The target was pyridoxine/pyridoxamine 5'-phosphate oxidase from the Asgard group.

Target sequence: MNKMKEETRKLLDELMERPSSAYLATIDKNGSPSIRAVFNLRCKESFAHPAKVIKEYDKYPYSVYISTNTSSVKMKHIENNKKIALYFSIPDEGKGIMFQGEVEILDDLKFKESIWMKNWNIYYPKGYEDPDFTILKLKPKIMRGWFRGHFEYNFTD

Starting nanobody, numbered sequentially along the chain: QVQLQESGGGLVQAGGSLRLSCAASGNPVSSYNMGWYRQAPGKEREFVAGIVGTELKYADSVKGRFTISRDNAKNTVYLQMNSLKPEDTAVYYCAALDSASQKMYWGQGTQVTVSS

A model of the two together, with the target as the first chain:
């Protein structure tokens, strides 16, 4: 029902949609953090088609969708521990947010087909059915951010 | 912005070989995910082969017969095509994918015709 301040909501929309990359933190087998860049599928400039499809598919505005290789080291981490963080930033404007929660692996083939970009065959030669093509979804539990000060929001209240 | 020019196409008998070259200018090929696509008459353009970082990717229809490679010093990408079949007949396009913007840059294409 609540209650995120309008200015915070506008900032979240901007940070979720402008950067072409997000930074995904996972927990490795030793309990250590491991981080890398991933594609931000809500970025309209780089991912216009997926971003449009995602808005129709999921009306919840704070879910984050990323694509990755099933064979990647990050997927091995996620298979063992689904706790992740995603960081979005616009460094030139001094803005950033971190989302934290548990990641879901989407296996909905119809959704994967609907977000498919024609040029992604270079990554996934077998197309949207390529076994190395994985979509991850994060519905955040906690957000912490910075813009002229710290702010936070708990989605699980 | 990268510019791409293909060469090496031509007419070849089935079972033969050709090597396509893609010369790049404006930016290094190492800055892109490089690939080859092809388009036969009346068909959609389809992926053939690609380089993503250090990984080589192939469409199932060409795997084992075609080899993609890159020479960064010459700023050139190659497609070695062996055991050619009539169904390989197409215009072959070099492509550069900018992973940050997801923009694809294309060459002009080179015709490959495989006769039986």
């Amino acid at each position: 029902m609540n209650k995120m301040k309008e200015e915070t909501r506008k900032l979240l929309d901007e940070l979720m949609e402008r950067p072409s990359s997000a930074y995904l933190a996972t927990i490795d087998k030793n309990g250590s953090p491991s981080i890398r860049a991933v594609f931000n599928l809500r970025c309209k400039e780089s991912f216009a088609h997926p971003a449009k499809v995602i808005k129709e598919y999921d009306k919840y505005p704070y879910s984050v969708y990323i694509s990755t290789n099933t064979s990647s080291v990050k997927m091995k981490h996620i298979e063992n521990n689904k706790k992740i963080a995603l960081y979005f930033s616009i460094p030139d404007e001094g803005k950033g947010i971190m989302f934290q929660g548990e990641v879901e692996i989407l296996d909905d083939l119809k959704f994967k087909e609907s977000i498919w970009m024609k040029n992604w065959n270079i990554y996934y030669p077998k197309g949207y059915e390529d076994p190395d093509f994985t979509i991850l979804k994060l519905k955040p539990k906690i957000m912490r951010g910075w813009f002229r000060g710290h702010f936070e929001y708990n989605f699980t209240d | 912005q990268v510019q791409l020019q293909e060469s090496g196409g031509g007419l070849v008998q089935a079972g033969g070989s050709l090597r396509l070259s893609c010369a790049a200018s404006g930016n290094p090929v190492s800055s892109y995910n490089m690939g080859w696509y092809r388009q036969a008459p009346g068909k959609e353009r389809e992926f053939v082969a690609g380089i993503v970082g250090t990984e080589l990717k192939y469409a199932d229809s060409v795997k084992g017969r075609f080899t993609i490679s890159r020479d960064n010093a010459k700023n050139t990408v190659y497609l070695q095509m062996n055991s050619l079949k009539p169904e390989d007949t197409a215009v072959y396009y070099c492509a550069a994918l900018d992973s940050a913007s997801q923009k694809m840059y294309w060459g002009q294409g080179t015709q490959v015709t495989v006769s039986s």

All structures and binding outcomes here were computed, and none was checked by experiment.

## Step 1: Gly35 and Met104

The nanobody first received Gly35→Thr/Met104→Leu. Gly35 in CDR1 had grazed the target's Ile122, and Met104 in CDR3 had rested on its Asn119. The variant was inferior by the score, so the starting design remained the current lead. Both new side chains packed against those same partners, but despite some gains elsewhere, hydrogen bonds to target Tyr123 and Ser46 disappeared, which may explain the decline.

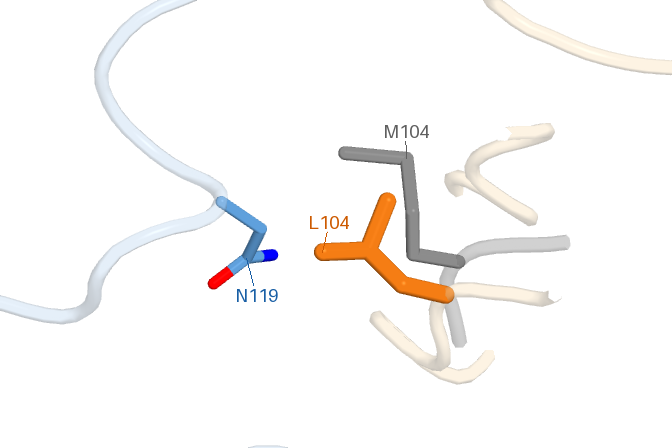
Met104→Leu beside target Asn119, with the old side chain gray, the new one orange and the target blue. Only one of the repeated predictions is pictured each time, with dashes for its possible hydrogen bonds; the description keeps to bonds found in a majority of the models.

## Step 2: Asn33 and three CDR3 positions

Next came Asn33→Asp/Ala100→Trp/Gln102→Gly/Met104→Phe. Asn33 had hydrogen-bonded to target Tyr123, and the Ala100 backbone to Ser46. Gln102 had lain against target Ser46 and Phe47 while bonding to Trp120 and Tyr123, and Met104 had touched Asn119. This combination was expected to enhance affinity and became the current lead.

Trp100 lay against target Tyr23, its backbone bonding to Ser20 and Ser21, while binder Ser101 took over the bond to Ser46. Asp33 kept the bond to target Tyr123 and added packing, and both Phe104 and framework Tyr37 met Asn119. Gly102 gave up most contacts, perhaps freeing the loop to seat the tryptophan, though no mutation was isolated.

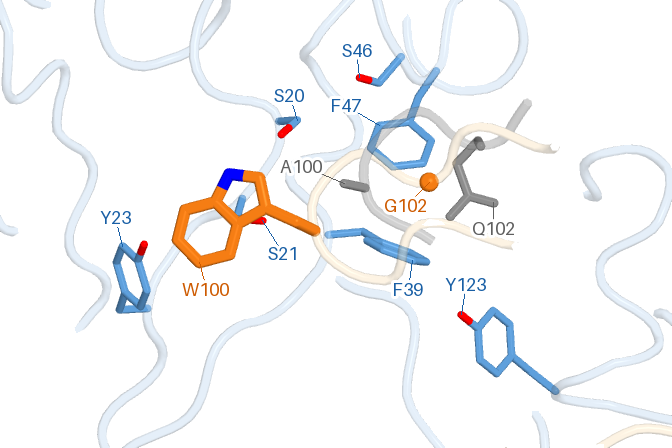
Gln102→Gly/Ala100→Trp among target Ser20, Ser21, Tyr23, Phe39 and Phe47.

## Step 3: Leu97 and Ser101

Leu97→Val/Ser101→Thr altered a side chain resting on target Tyr123 and a residue whose backbone bonded to Ser46. The pair proved superior by the score and was carried forward. Both contacts survived, and Thr101 also reached target Ser20. Its extra methyl group plausibly improved the fit, although the smaller valine may have contributed too.

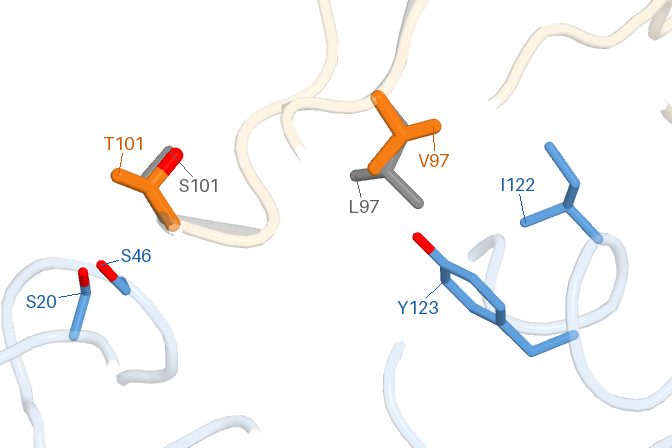
Ser101→Thr/Leu97→Val with target Ser20, Ser46, Ile122 and Tyr123.

## Step 4: Four positions along CDR3

This step made Ser99→Ala/Trp100→Ala/Thr101→Ser/Phe104→Met. On the target, Ser99 had brushed Phe39, Trp100 had covered Tyr23 and Ala37, Thr101 had met Ser20, and Phe104 Asn119. The changes were expected to reduce affinity sharply and were discarded. The backbone hydrogen bonds from positions 100 and 101 persisted, but their packing vanished, suggesting that those bonds needed side-chain support.

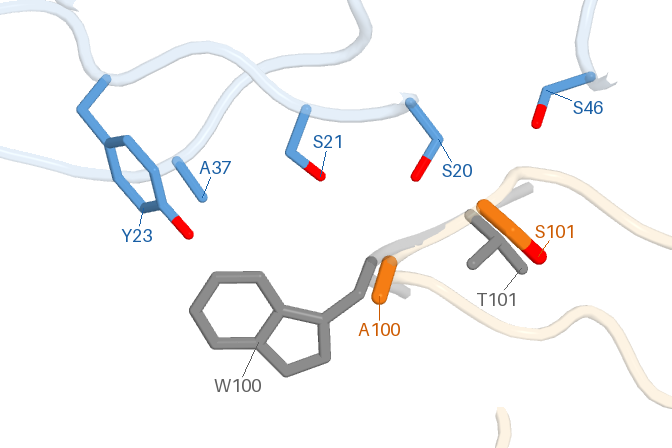
Trp100→Ala/Thr101→Ser against target Ser20, Ser21, Tyr23, Ala37 and Ser46.

## Step 5: Asp33, Trp100, Gly102 and Phe104

Asp33→Asn/Trp100→Ala/Gly102→Gln/Phe104→Met restored four starting residues, at positions facing target Tyr123, Tyr23, Phe47 and Asn119, respectively. By the score, the result was far inferior to the current lead. Gln102 regained its packing on target Ser46 and Phe47, but Tyr23 and Ala37 were uncovered, and binder Tyr37 and Val97 lost their earlier contacts. As in step 4, removing the aromatics at 100 and 104 was a likely cause.

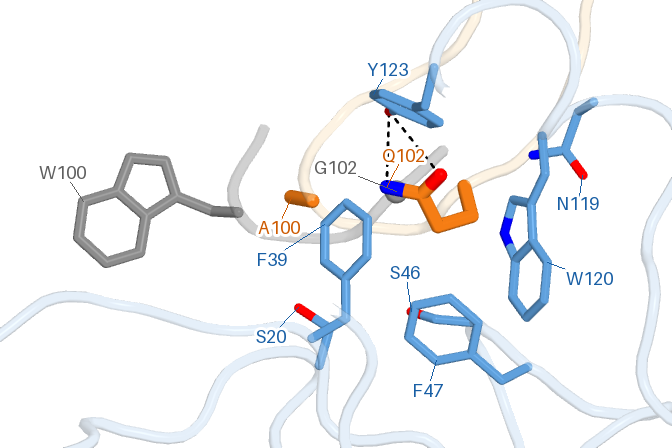
Gly102→Gln/Trp100→Ala near target Ser20, Ser46, Phe47 and Asn119.

## Step 6: Gly35 and Ser99

Gly35→Arg/Ser99→Gly changed residues in only glancing contact with target Ile122 and Phe39. The variant scored as far inferior and was dropped. It could not be placed reliably on the target, leaving no contacts to interpret. A long, charged arginine may have been hard to accommodate beside the hydrophobic Ile122.

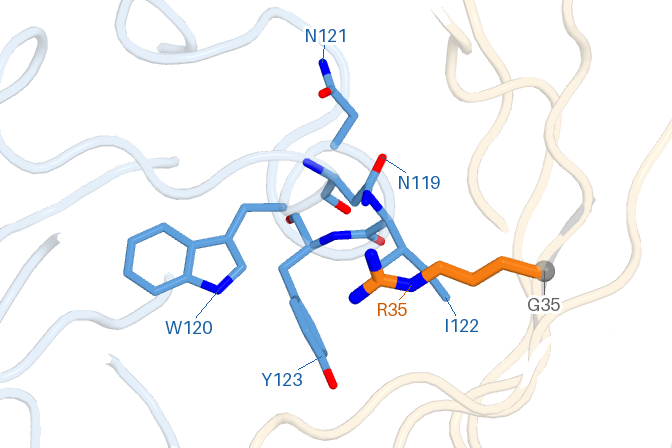
Gly35→Arg laid onto the earlier design's pose, with target Asn119 through Tyr123.

## Step 7: Gly35 and Thr101

In Gly35→Lys/Thr101→Leu, the glycine near target Ile122 changed along with the threonine that met Ser20 and Ser46. Much lower affinity was expected, and the current lead stood. The binding geometry was again uncertain. Lysine may have posed the same problem as arginine, though leucine could also have disturbed CDR3.

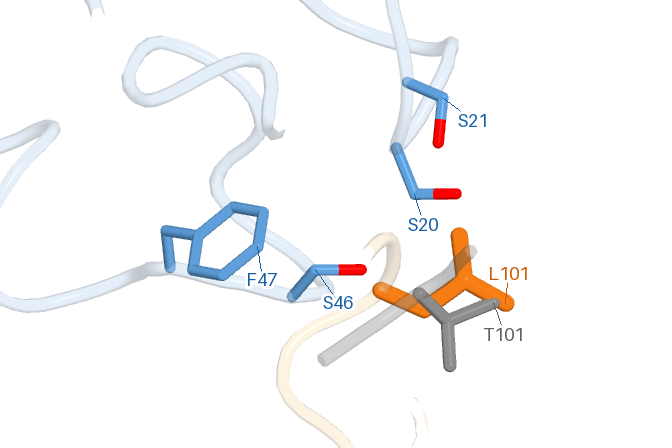
Thr101→Leu superimposed on the earlier design's pose, near target Ser20, Ser21, Ser46 and Phe47.

## Step 8: Gly50 and CDR3

The mutations were Gly50→Trp/Ser99→Trp/Thr101→Leu/Phe104→Thr. Gly50 in CDR2 and Ser99 had skimmed target Ile122 and Phe39, while Thr101 and Phe104 had leaned on Ser20 and Asn119. This set was rejected as far inferior by the score. No dependable complex emerged, so crowding by two tryptophans in place of small residues was only a guess.

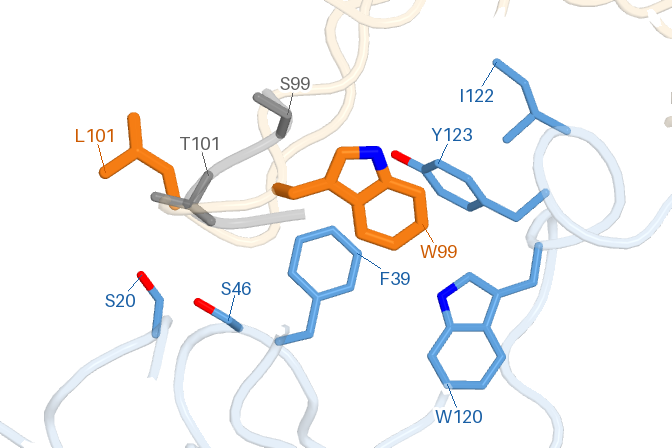
Ser99→Trp/Thr101→Leu laid onto the earlier design's pose, with target Ser20, Phe39, Ser46 and Tyr123.

## Step 9: Positions in all three CDRs

Gly35→Met/Val52→Trp/Trp100→Phe/Phe104→Val followed. Gly35 had bordered target Ile122, Val52 had sat against Ile122 and Tyr123, and the two aromatics had covered Tyr23, Ala37 and Asn119. Predicted affinity fell steeply, and none of these mutations was kept. With no trustworthy pose, added bulk near target Ile122 could not be distinguished from reduced bulk in CDR3 as the cause.

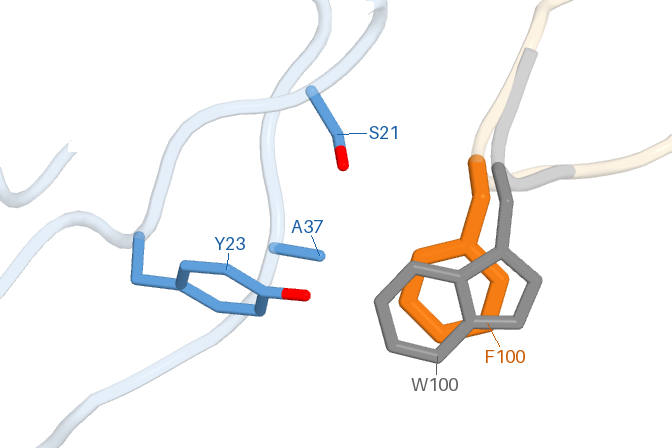
Trp100→Phe beside target Ser21, Tyr23 and Ala37.

## Step 10: Pro28 and Ser99

Pro28→Asp/Ser99→Val replaced a CDR1 proline that had no consistent target contact and a serine at the edge of target Phe39. The pair was expected to enhance affinity, and this variant became the current lead. The contacts did not explain the gain, since Asp28 found no stable partner and Val99 still only grazed Phe39. An effect on loop conformation was possible.

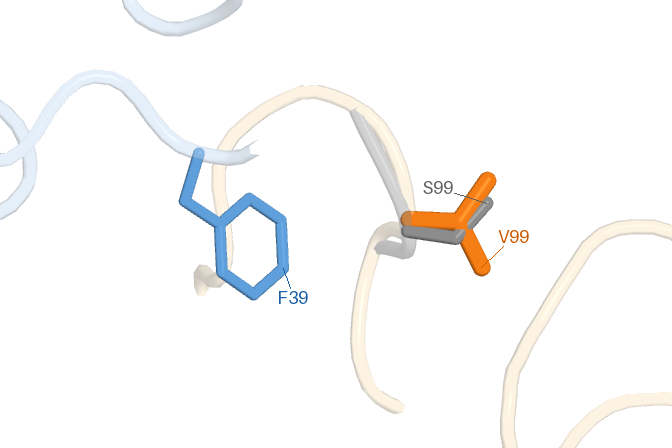
Ser99→Val next to target Phe39.

## Step 11: Ser31, Asp33, Val97 and Phe104

This step introduced Ser31→Leu/Asp33→Pro/Val97→Leu/Phe104→Gln. Ser31 had lacked a regular partner, Asp33 and Val97 had both engaged target Tyr123, and Phe104 had met Asn119. The score placed the variant far below the current lead, and its orientation on the target was unresolved. Leucine had been accommodated at 97 before, so a likelier culprit was proline, which restricts the backbone and lacks aspartate's hydrogen-bonding side chain.

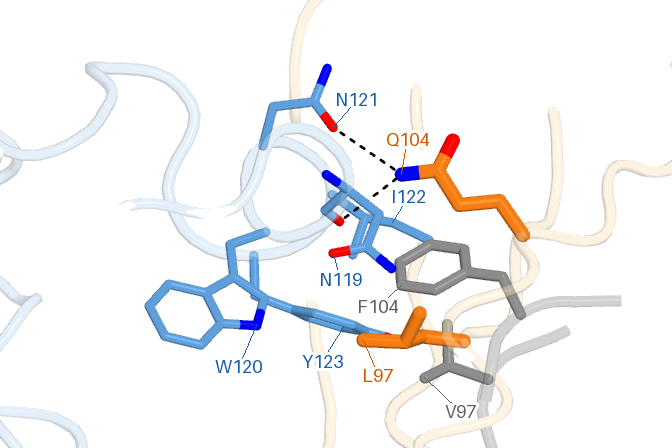
Phe104→Gln/Val97→Leu alongside target Asn119 through Tyr123.

## Step 12: Asp33, Gly50, Val97 and Gly102

Asp33→His/Gly50→Arg/Val97→Ala/Gly102→Asp changed two partners of target Tyr123, a glycine near its Ile122, and another near its Phe39 and Phe47. A large reduction in affinity was predicted, and the variant was set aside. No credible pose was found. Placing charges beside hydrophobic target residues may have been costly, as may loosening the hold on Tyr123.

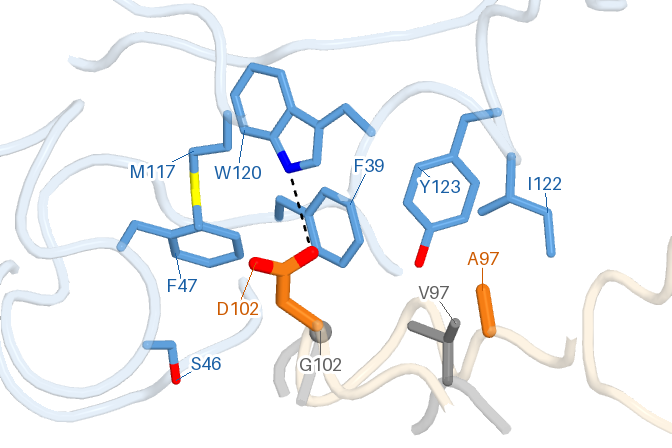
Gly102→Asp/Val97→Ala among target Phe39, Phe47, Trp120 and Tyr123.

## Step 13: Lys57 and Val99

Before Lys57→Arg/Val99→Trp, the CDR2 lysine had bonded to the backbone of target Tyr123 and lain along Pro125, while Val99 had brushed Phe39. The variant was far inferior by the score and was not adopted. Yet Arg57 kept both contacts and added a bond to the target's Ile122 backbone, and binder Glu44 gained a salt bridge to Lys118. Trp99 only skimmed target Phe39 and Tyr123. These contacts left the drop unexplained.

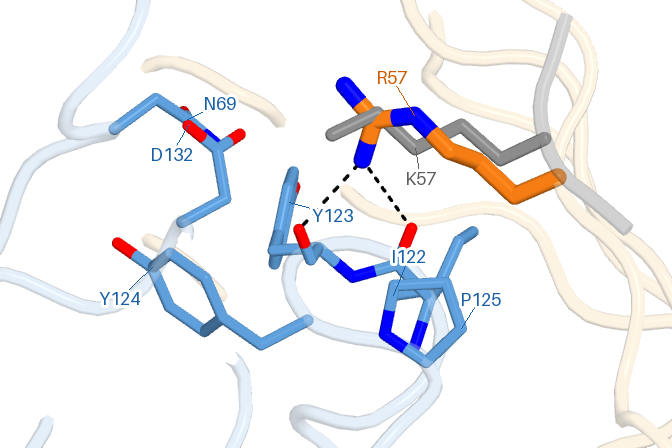
Lys57→Arg with target Asn69, Ile122, Tyr123, Pro125 and Asp132.

## Step 14: Asp98 and Gly102

Asp98→Asn/Gly102→Leu altered two residues lightly touching target Phe39, the glycine also bordering target Phe47. The pair was expected to reduce affinity greatly, leaving the current lead in place. Leu102 nestled among target Phe39, Phe47, Trp120 and Tyr123, but Asn98 had no lasting contact and binder Trp100 lost its packing on Tyr23. Filling that aromatic patch, or removing the aspartate's charge, may have reshaped the loop.

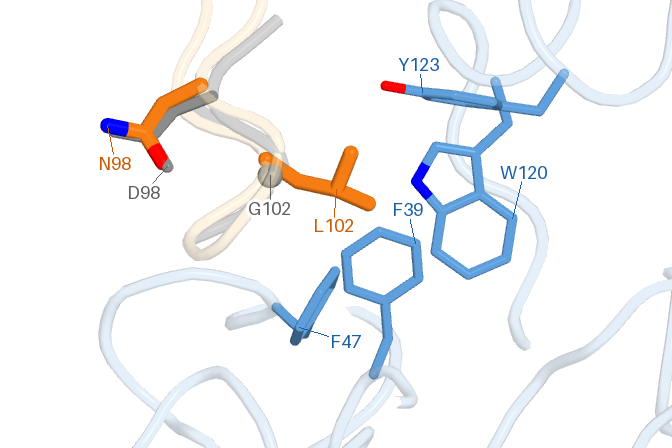
Gly102→Leu/Asp98→Asn near target Phe39, Phe47, Trp120 and Tyr123.

## Step 15: Gly35, Gly50, Asp98 and Val99

With Gly35→Ile/Gly50→Ile/Asp98→Ile/Val99→Glu, both glycines beside target Ile122 changed, as did two residues at the margin of Phe39. Far inferior by the score, the variant went no further. It had no reliable pose, but two branched side chains could have taken the room that Ile122 needed.

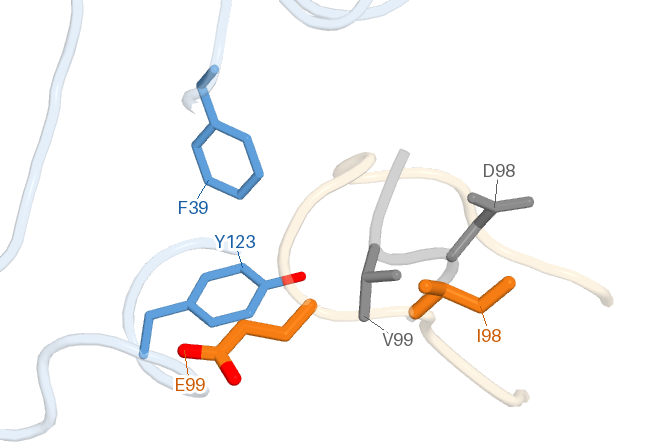
Val99→Glu/Asp98→Ile beside target Phe39 and Tyr123.

## Step 16: Asp33, Val99, Thr101 and Gly102

Asp33→Trp/Val99→Thr/Thr101→Asn/Gly102→Arg involved the aspartate bonded to target Tyr123, the threonine against Ser20, and two residues skirting Phe39. Affinity was expected to fall substantially, so the current lead was retained. The complex was too uncertain to read, though large side chains at 33 and 102 may have obstructed the approach.

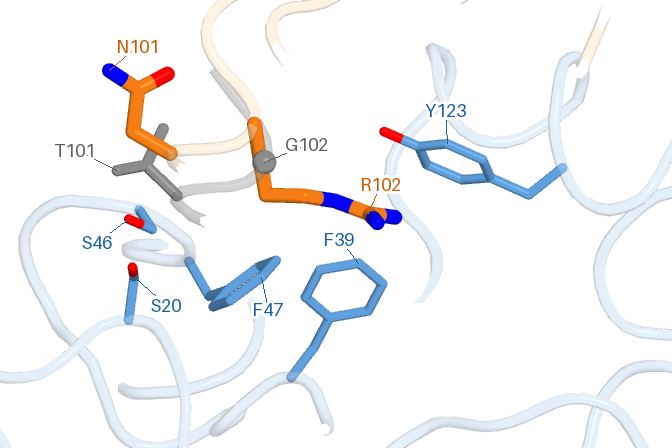
Thr101→Asn/Gly102→Arg with target Ser20, Phe39, Ser46, Phe47 and Tyr123.

## Step 17: Val97 and Thr101

Val97→Trp/Thr101→Ser replaced side chains resting on target Tyr123 and Ser20. The result was far inferior by the score and was discarded. Trp97 reached target Phe39, Asn119, Trp120 and Tyr123, and the Ser101 backbone bonded to Ser20 and Ser46. However, the nanobody shifted, and Trp100 left target Tyr23 and Ala37. The bulk at 97 probably gained its contacts at that tryptophan's expense.

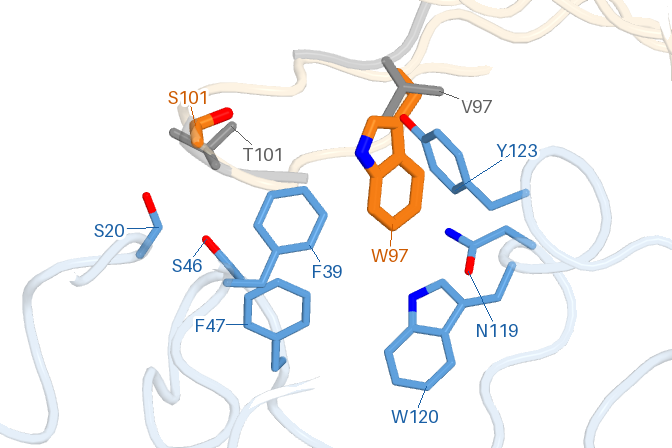
Val97→Trp/Thr101→Ser among target Ser20, Phe39, Ser46, Asn119, Trp120 and Tyr123.

## What the predictions favored

The best design came from step 10 and was far superior to the start by the score, with a confidently predicted interface. It carried Pro28→Asp/Asn33→Asp/Leu97→Val/Ser99→Val/Ala100→Trp/Ser101→Thr/Gln102→Gly/Met104→Phe.

Final sequence: QVQLQESGGGLVQAGGSLRLSCAASGNDVSSYDMGWYRQAPGKEREFVAGIVGTELKYADSVKGRFTISRDNAKNTVYLQMNSLKPEDTAVYYCAAVDVWTGKFYWGQGTQVTVSS

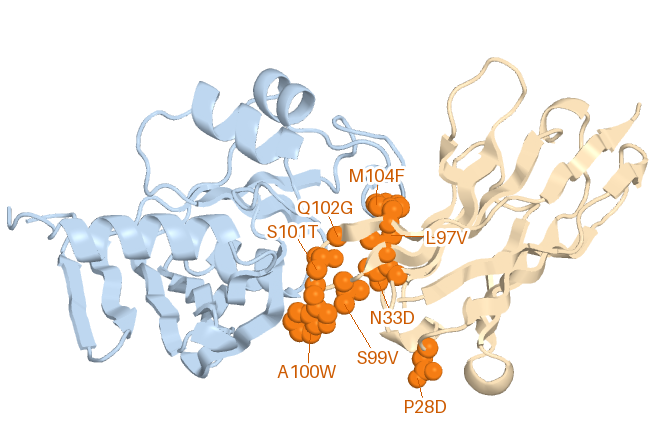
The final complex, with the target pale blue, the binder pale orange and side chains differing from the start as orange spheres.

The predictions favored a binder that enclosed the target stretch from Asn119 to Lys126. Target Tyr123 took hydrogen bonds from Asp33 and Lys57, with compact hydrophobic support from Val52 and Val97. Target Asn119 was surrounded by the aromatics Tyr37, Phe104 and Trp106. The binder's framework Phe47 covered target Asn121, Ile122 and Pro125, while its Asp60 paired with Lys126 despite the like charge of binder Lys63 nearby.

In CDR3, the favored arrangement had a large aromatic, Trp100, on target Tyr23 and Ala37, followed by a small branched Thr101 and a flexible Gly102. Backbone hydrogen bonds tied this segment to target Ser20, Ser21 and Ser46.

The predictions disfavored variants that enlarged binder Gly35, Gly50 or Gly102, put tryptophan at 97 or 99, or replaced Trp100. Because mutations always came in groups, these single-position preferences remained inferences. Extra contacts alone did not ensure higher predicted affinity, and every variant seen to lose the packing between Trp100 and target Tyr23 was far inferior by the score.